# Mutations of a minibinder against a Burkholderiales RraB domain protein

The target is a regulator of ribonuclease activity B (RraB) domain-containing protein from Burkholderiales, possibly one domain of a longer chain. The site under study spans helix, strands and adjoining loops.

Target sequence: MTVQAQSPVPREQLEQMFANITKQTKWDMSRPMLWGYFFTNKSRPPLEAAAKELSAQGYKVVNIYLSDKDKPNAPDLWWLHVERVEAHSVESLHSRNTELAAFAKRSRLGAYDGMDVGPVAAVNK

Starting minibinder, 66 residues: VSRTYRERYAFRRVPEELVEELLERLRAGEPYEVRLGPGLRRWRVVEIIRDEDGNPWLLVEEVRPQ

Co-folded model of the target and the binder:
């Protein structure tokens, strides 16, 4: 009996994302892009532990930070933002989301909150 | 120092409580913006989907000032 987490976002929706990007931008998705991956938790220490594990796997840790609050008494929500410069296909992104969702569950994080993508930033010299 | 800025696309988890409101706005055909994630950045909602477990997700793109 196998308990397997399915990808949080089904393949066909990732296909739609890539199609939208191709129609609406001049990005070449076959080239390395800046991919961000986000996790949330009610407290910081589990995110610090997760950041160390992800860093050992080649992710760059961008930040661990407390979310802004709409109300002063709202519960704390902490964010872990990691990133990689890499190329994804629909297939590889689907696999990555599945891996990261499973990682969040094993690490007892509140959620794998998804990913974003954009061009690699040009750093002025 | 102004660095690069970038147009972003994302799939993001949303609470179930928001789904009905988001669907109403999307059906009306008007652009709808949400503030999600770190710093409550502004995103234009493109689509709402559900994964195989029934969890709701948004496809969003970053809204940039002119």
């Amino acid at each position: 009996m196998t308990v397997q987490a399915q990808s949080p976002v089904p393949r066909e929706q990732l296909e739609q994302m890539f199609a939208n990007i191709t129609k609406q931008t001049k990005w070449d998705m076959s080239r390395p892009m800046l991919w961000g991956y986000f996790f949330t938790n009610k407290s910081r220490p589990p995110l610090e532990a997760a950041a160390k594990e992800l860093s050992a796997q080649g992710y760059k840790v961008v930040n661990i930070y407390l979310s802004d609050k709409d109300k002063p008494n709202a519960p704390d929500l902490w964010w872990l933002h990691v990133e990689r410069v890499e190329a994804h296909s629909v297939e590889s992104l689907h696999s990555r989301n599945t891996e990261l969702a499973a990682f969040a569950k094993r690490s007892r994080l509140g959620a794998y909150d998804g990913m974003d993508v954009g061009p690699v930033a040009a750093v002025n010299k | 120092v102004s660095r690069t800025y970038r147009e972003r696309y994302a799939f993001r988890r949303v609470p179930e409580e928001l789904v009905e409101e988001l669907l109403e706005r999307l059906r009306a055909g008007e652009p709808y913006e949400v503030r999600l994630g770190p710093g409550l950045r502004r995103w234009r909602v493109v689509e709402i989907i559900r994964d195989e477990d029934g969890n709701p997700w948004l496809l969003v793109e970053e809204v940039r000032p002119q």

All structures and effects on binding described here come from calculation rather than experiment. Each mutant is made from, and compared with, the best design so far, called the parent sequence. The starting design has no reliably predicted binding mode.

## 1. R6M and L40G

Combining R6M in a binder loop with L40G in its third strand leaves predicted affinity about the same. Neither mutant nor parent has a dependable placement on the target, so there are no contacts to compare.

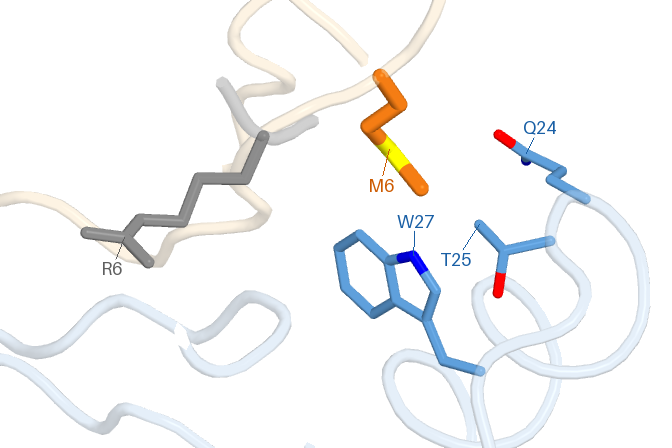
R6M near target Q24, T25 and W27, with the old binder overlaid on the new pose; close-ups show old side chains gray, new ones orange and target residues blue. Here and below, any dashes link polar atoms that lie close in one sampled model; some don't hold up in repeat predictions, and the text doesn't count them.

## 2. P38L

The loop mutation P38L makes no appreciable difference to predicted binding. Leucine frees the backbone from proline's ring, but the binder's placement remains uncertain.

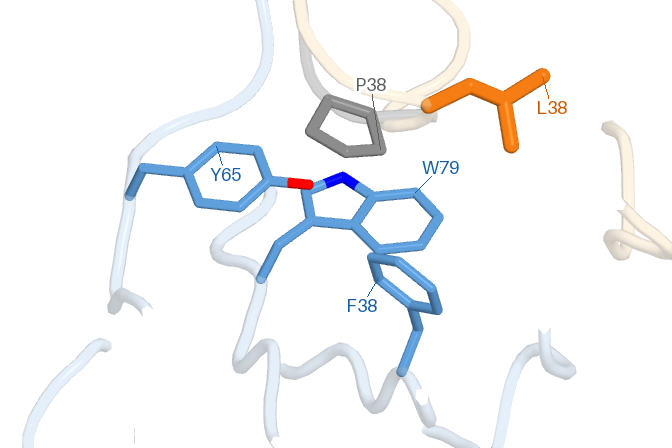
P38L with target F38, Y65 and W79.

## 3. Y9F, V46Y and I49F

With Y9F, V46Y and I49F, the design is a better predicted binder and becomes the parent sequence. A defined complex now appears. Binder F9, in the first strand, rests against target M17, I21, Q24 and W27 and forms a backbone hydrogen bond with target V117. In the third strand, binder F49 covers target V9, P10 and Q13, while Y46 only grazes target N20 and Q24. Burial of the phenylalanines plausibly helps, though no single mutation can be credited.

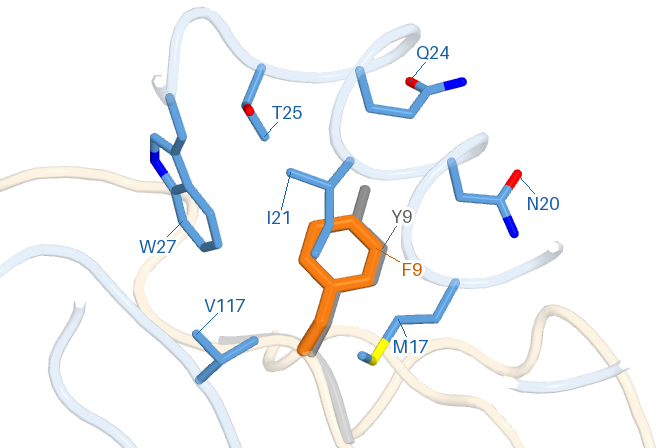
Y9F with target M17, N20, I21, Q24, T25, W27 and V117.

## 4. F49L

Predicted affinity is lower with F49L. The parent's ring lies on target V9, P10 and Q13, whereas the mutant has no reliable placement. Leucine is also hydrophobic, so the ring's size or flatness may be what matters.

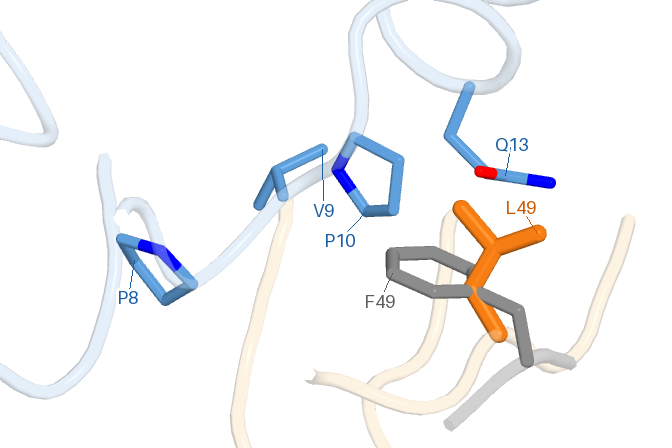
F49L, overlaid on the parent's pose, with target P8, V9, P10 and Q13.

## 5. F49Y

F49Y is about as good a predicted binder as the parent, which is retained. Tyrosine keeps contact with target P10 and Q13 but not V9. Its tolerance supports a preference for an aromatic ring, a shape that often stacks well on proline.

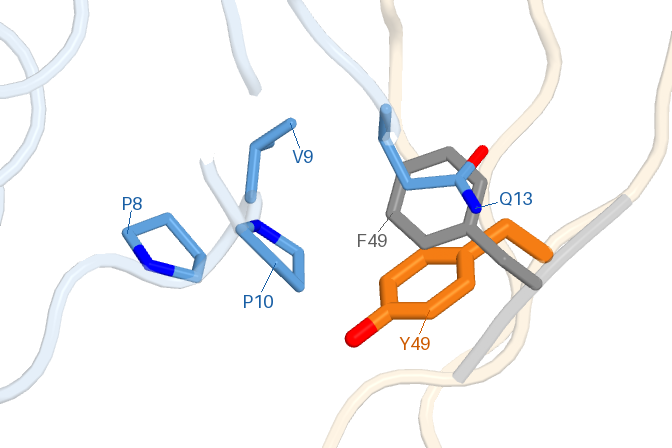
F49Y with target P8, V9, P10 and Q13.

## 6. R8H, F49R and L59F

Together, R8H, F49R and L59F give a much poorer predicted binder, without a defined complex. In the parent, binder R8 forms a salt bridge with target D116 and a hydrogen bond to the target L34 backbone, while binder L59 contacts target Q16 and M17. Histidine is shorter than arginine and mostly uncharged, but with the F49 ring also gone and position 59 enlarged, the cause cannot be isolated.

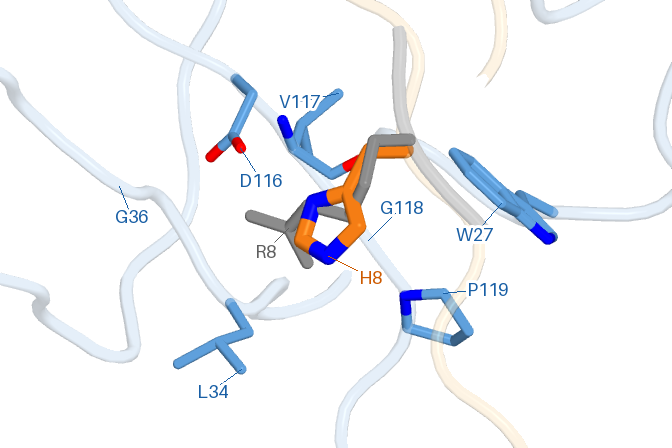
R8H with target residues including L34, D116, V117 and G118.

## 7. W57Q

W57Q, in the fourth strand, lowers predicted affinity. The tryptophan spans target P8, V9, D113 and G114, and without it the binding mode becomes uncertain. A smaller, polar glutamine probably cannot cover this surface.

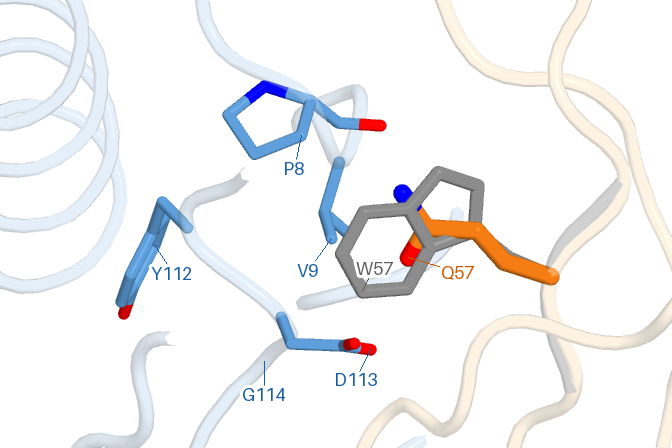
W57Q, overlaid on the parent's pose, with target P8, V9, Y112, D113 and G114.

## 8. F9R

Predicted affinity is far lower for F9R, and no dependable complex remains. The phenylalanine sits among target M17, I21, Q24 and W27, a largely nonpolar setting where a long, charged side chain is likely costly to bury.

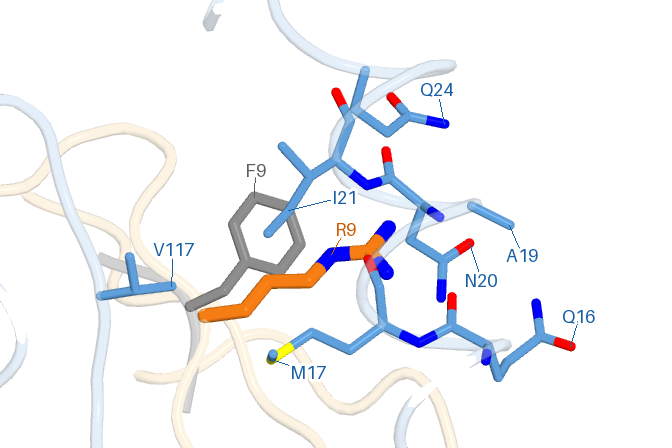
F9R, overlaid on the parent's pose, with target residues including M17, I21, Q24 and V117.

## 9. E7Y, F49Q and L59H

The mutant carrying E7Y, F49Q and L59H is a poorer predicted binder, with uncertain placement. Binder E7 only brushes the target, around W27 and P119, whereas F49 and L59 make nonpolar contacts. Making those two polar is a plausible cause, though the effects are not separated.

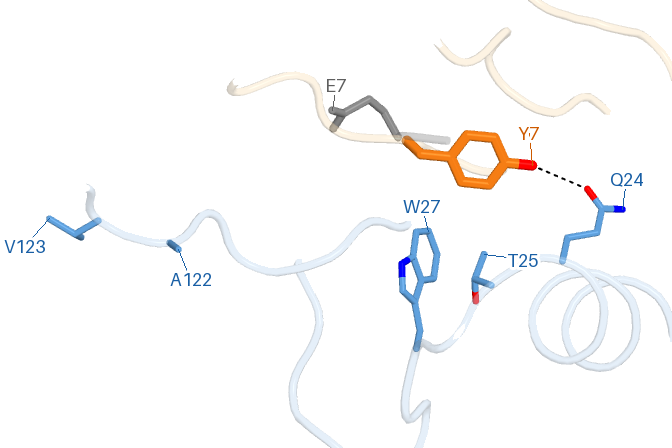
E7Y with target Q24, T25, W27, A122 and V123.

## 10. F11I

F11I gives much higher predicted affinity and is carried forward. Both side chains contact target V9, Q13, L14, M17 and M115, and the backbone hydrogen bond to M115 persists, so local contacts do not explain the gain. The compact, β-branched isoleucine may fit better and favor the strand conformation. Consistent with this, binder R13 gains a backbone hydrogen bond to target D113, extending the strand pairing.

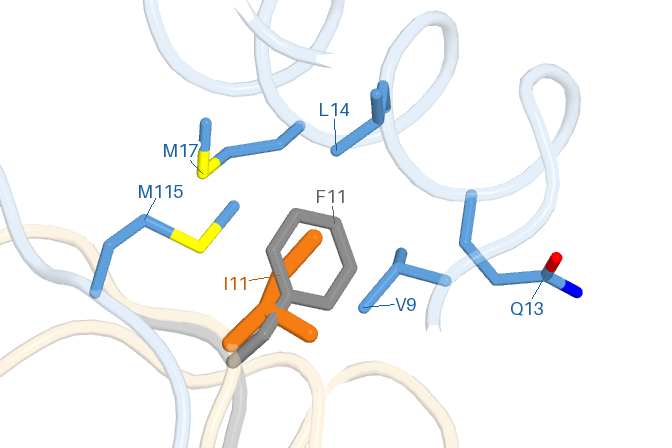
F11I with target V9, Q13, L14, M17 and M115.

## 11. G37E

The loop mutation G37E yields a better predicted binder and the next parent sequence. Glycine scarcely reaches target Y65, but glutamate lies against target Y65, S67 and W79 and hydrogen bonds to S67 and the D68 backbone. These gains apparently outweigh its closeness to D68's negative charge.

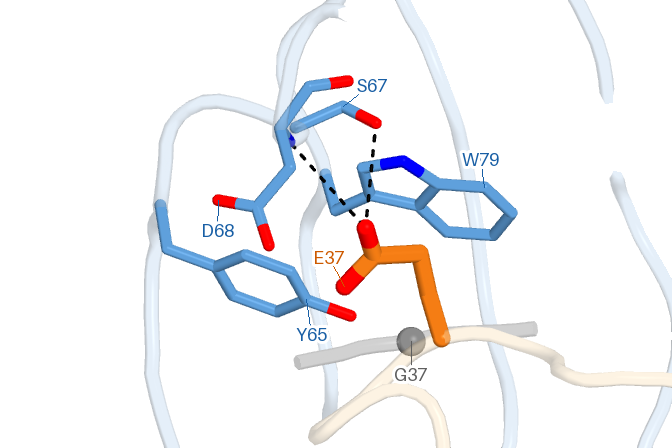
G37E with target Y65, S67, D68 and W79.

## 12. R8T

With R8T, predicted affinity is lower. Threonine still touches target D116 but loses the salt bridge, the hydrogen bond to target L34 and contact with target V117 and G118. Arginine's reach and charge both appear useful.

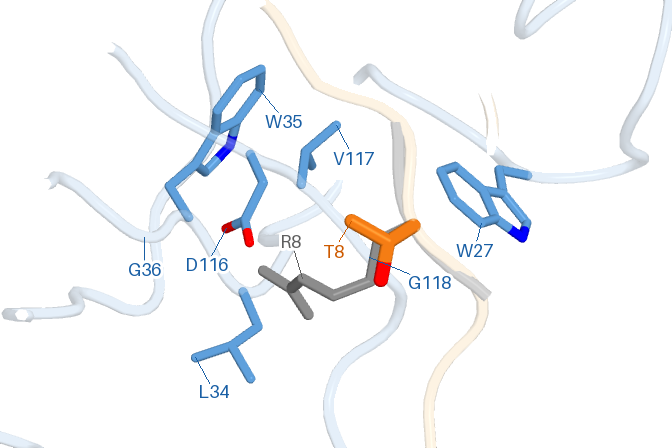
R8T with target residues including L34, D116, V117 and G118.

## 13. F9L and P38S

Pairing F9L with P38S produces a poorer predicted binder. Leucine keeps the backbone bond to target V117, gaining target M17 while losing Q24 and T25. Binder P38 contacts target F38 and Y65, but serine only skims target Y65 and D68, and the hydrogen bonds of binder E37 rearrange. Either mutation could be responsible.

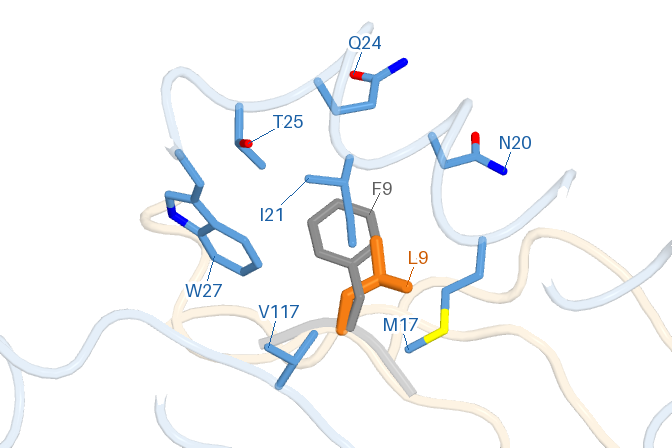
F9L with target M17, N20, I21, Q24, T25, W27 and V117.

## 14. L36R

L36R, in the second strand, leaves predicted affinity essentially unchanged and is not kept. Leucine has no lasting target contact, while arginine forms a salt bridge with target D70 and a hydrogen bond from its backbone to target S67. Neighboring binder E37 loses its S67 bond and W79 contact, which may cancel the gain.

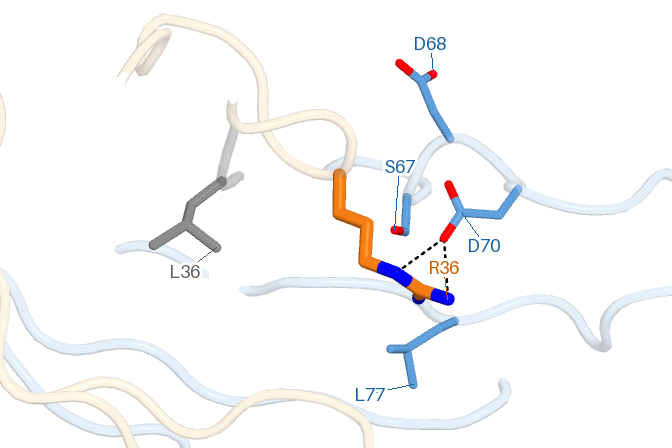
L36R with target S67, D68, D70 and L77, the old binder overlaid on the new pose.

## 15. I11F, L40P and Y46L

Predicted affinity falls when I11F, L40P and Y46L are combined. Binder positions 11 and 46 keep their target partners, while position 40 loses contact with target D68. Reversing the favorable F11I is a likely contributor, and proline may also disturb the third strand.

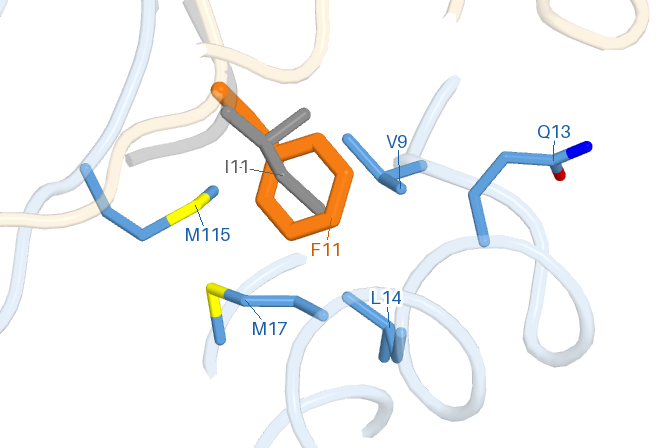
I11F with target V9, Q13, L14, M17 and M115.

## 16. F9N

F9N is a comparable predicted binder, and the parent stands. Asparagine loses target N20, Q24, T25 and W27, keeping only I21 and the backbone bond to V117. The ring thus seems dispensable in this parent, and the earlier penalty for arginine may reflect length or charge rather than polarity alone.

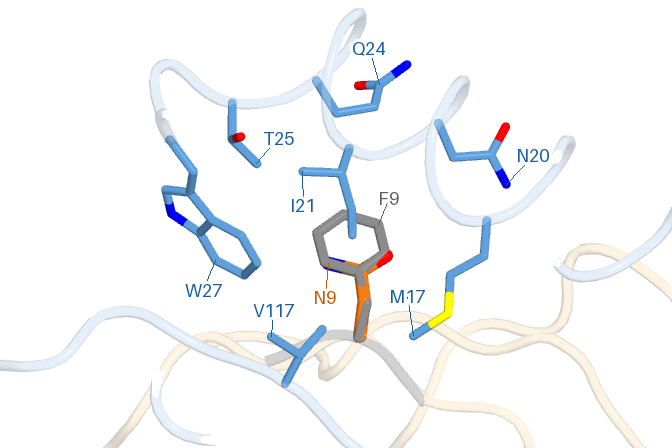
F9N with target M17, N20, I21, Q24, T25, W27 and V117.

## 17. E7I and E52P

Two loop mutations, E7I and E52P, together give higher predicted affinity and are adopted. Like the glutamate before it, binder I7 only brushes target W27 and V117 to P119. Binder P52 extends a light contact with target Q6 to S7 and P8, and binder E47 gains contact with target Q13. These small shifts explain little; removing negative charge or stiffening a loop may contribute.

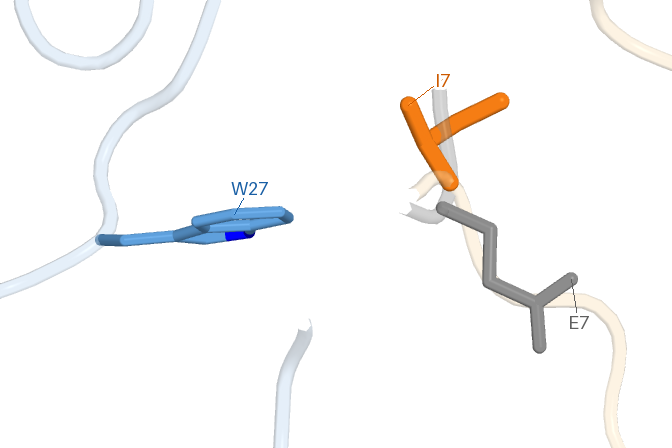
E7I with target W27.

## 18. R8T, E33P and L36R

The combination of R8T, E33P and L36R is a poorer predicted binder. Threonine again loses the bonds to target D116 and L34. Binder position 33 has no persistent target contact either way, and R36 merely grazes target D70, while binder E37 loses its hydrogen bonds. The result agrees with R8T alone, although the other mutations may add to it.

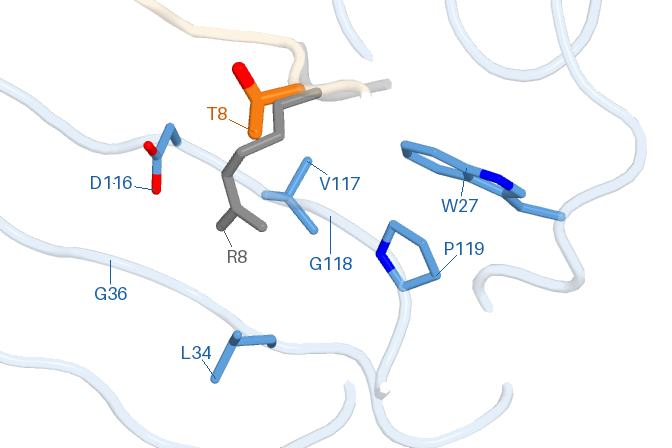
R8T with target residues including W27, L34, D116 and V117.

## 19. L36R

Alone in the current parent sequence, L36R lowers predicted affinity. Arginine again links the previously unengaged position to target D70 and S67. This time binder E37 loses its hydrogen bonds to both S67 and the D68 backbone, which may explain why a previously neutral mutation now carries a cost.

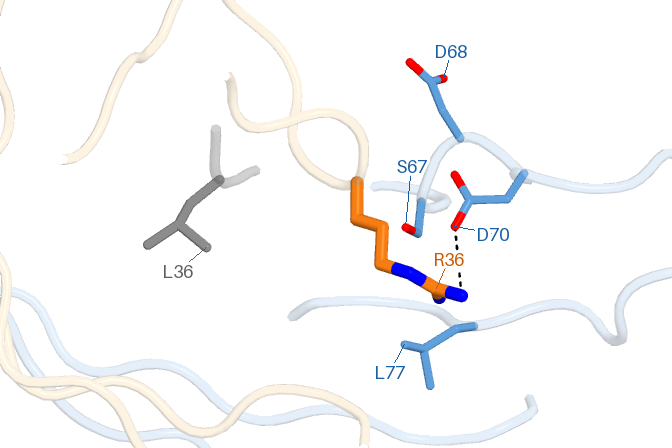
L36R beside target S67, D68, D70 and L77, with the old binder overlaid on the new pose.

## The final design and the preferences of the site

The best design is mutant 17, carrying E7I, Y9F, F11I, G37E, V46Y, I49F and E52P. It is a far better predicted binder than the start, with a confidently modelled interface.

Final sequence: VSRTYRIRFAIRRVPEELVEELLERLRAGEPYEVRLEPGLRRWRVYEIFRDPDGNPWLLVEEVRPQ

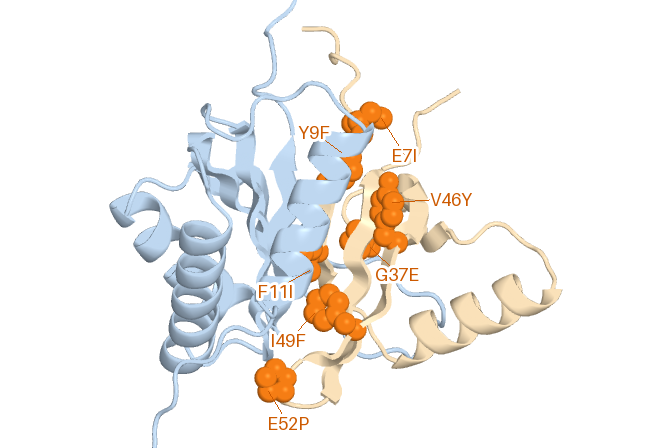
The final complex, with the target pale blue, the binder pale orange and side chains that differ from the start as orange spheres.

The predictions favor a binder strand that pairs, through positions 9, 11 and 13, with the backbone of target V117, M115 and D113. On this strand they favor arginine at 8, reaching target D116 and L34, and isoleucine over phenylalanine at 11, against target L14, M17 and M115. Position 9 accepts phenylalanine or asparagine.

Around the strand, the models prefer an aromatic residue at binder position 49 over target P10, tryptophan at 57 beside target P8 and V9, and glutamate at 37 bonded to target S67 and D68. Binder L59, I7 and P52 are worth retaining, though these positions are tested only in combination.

The changes to avoid, on these predictions, are arginine at binder position 9, shortening R8, removing the rings at 49 or 57, and arginine at 36, whose new salt bridge comes at the expense of E37's contacts.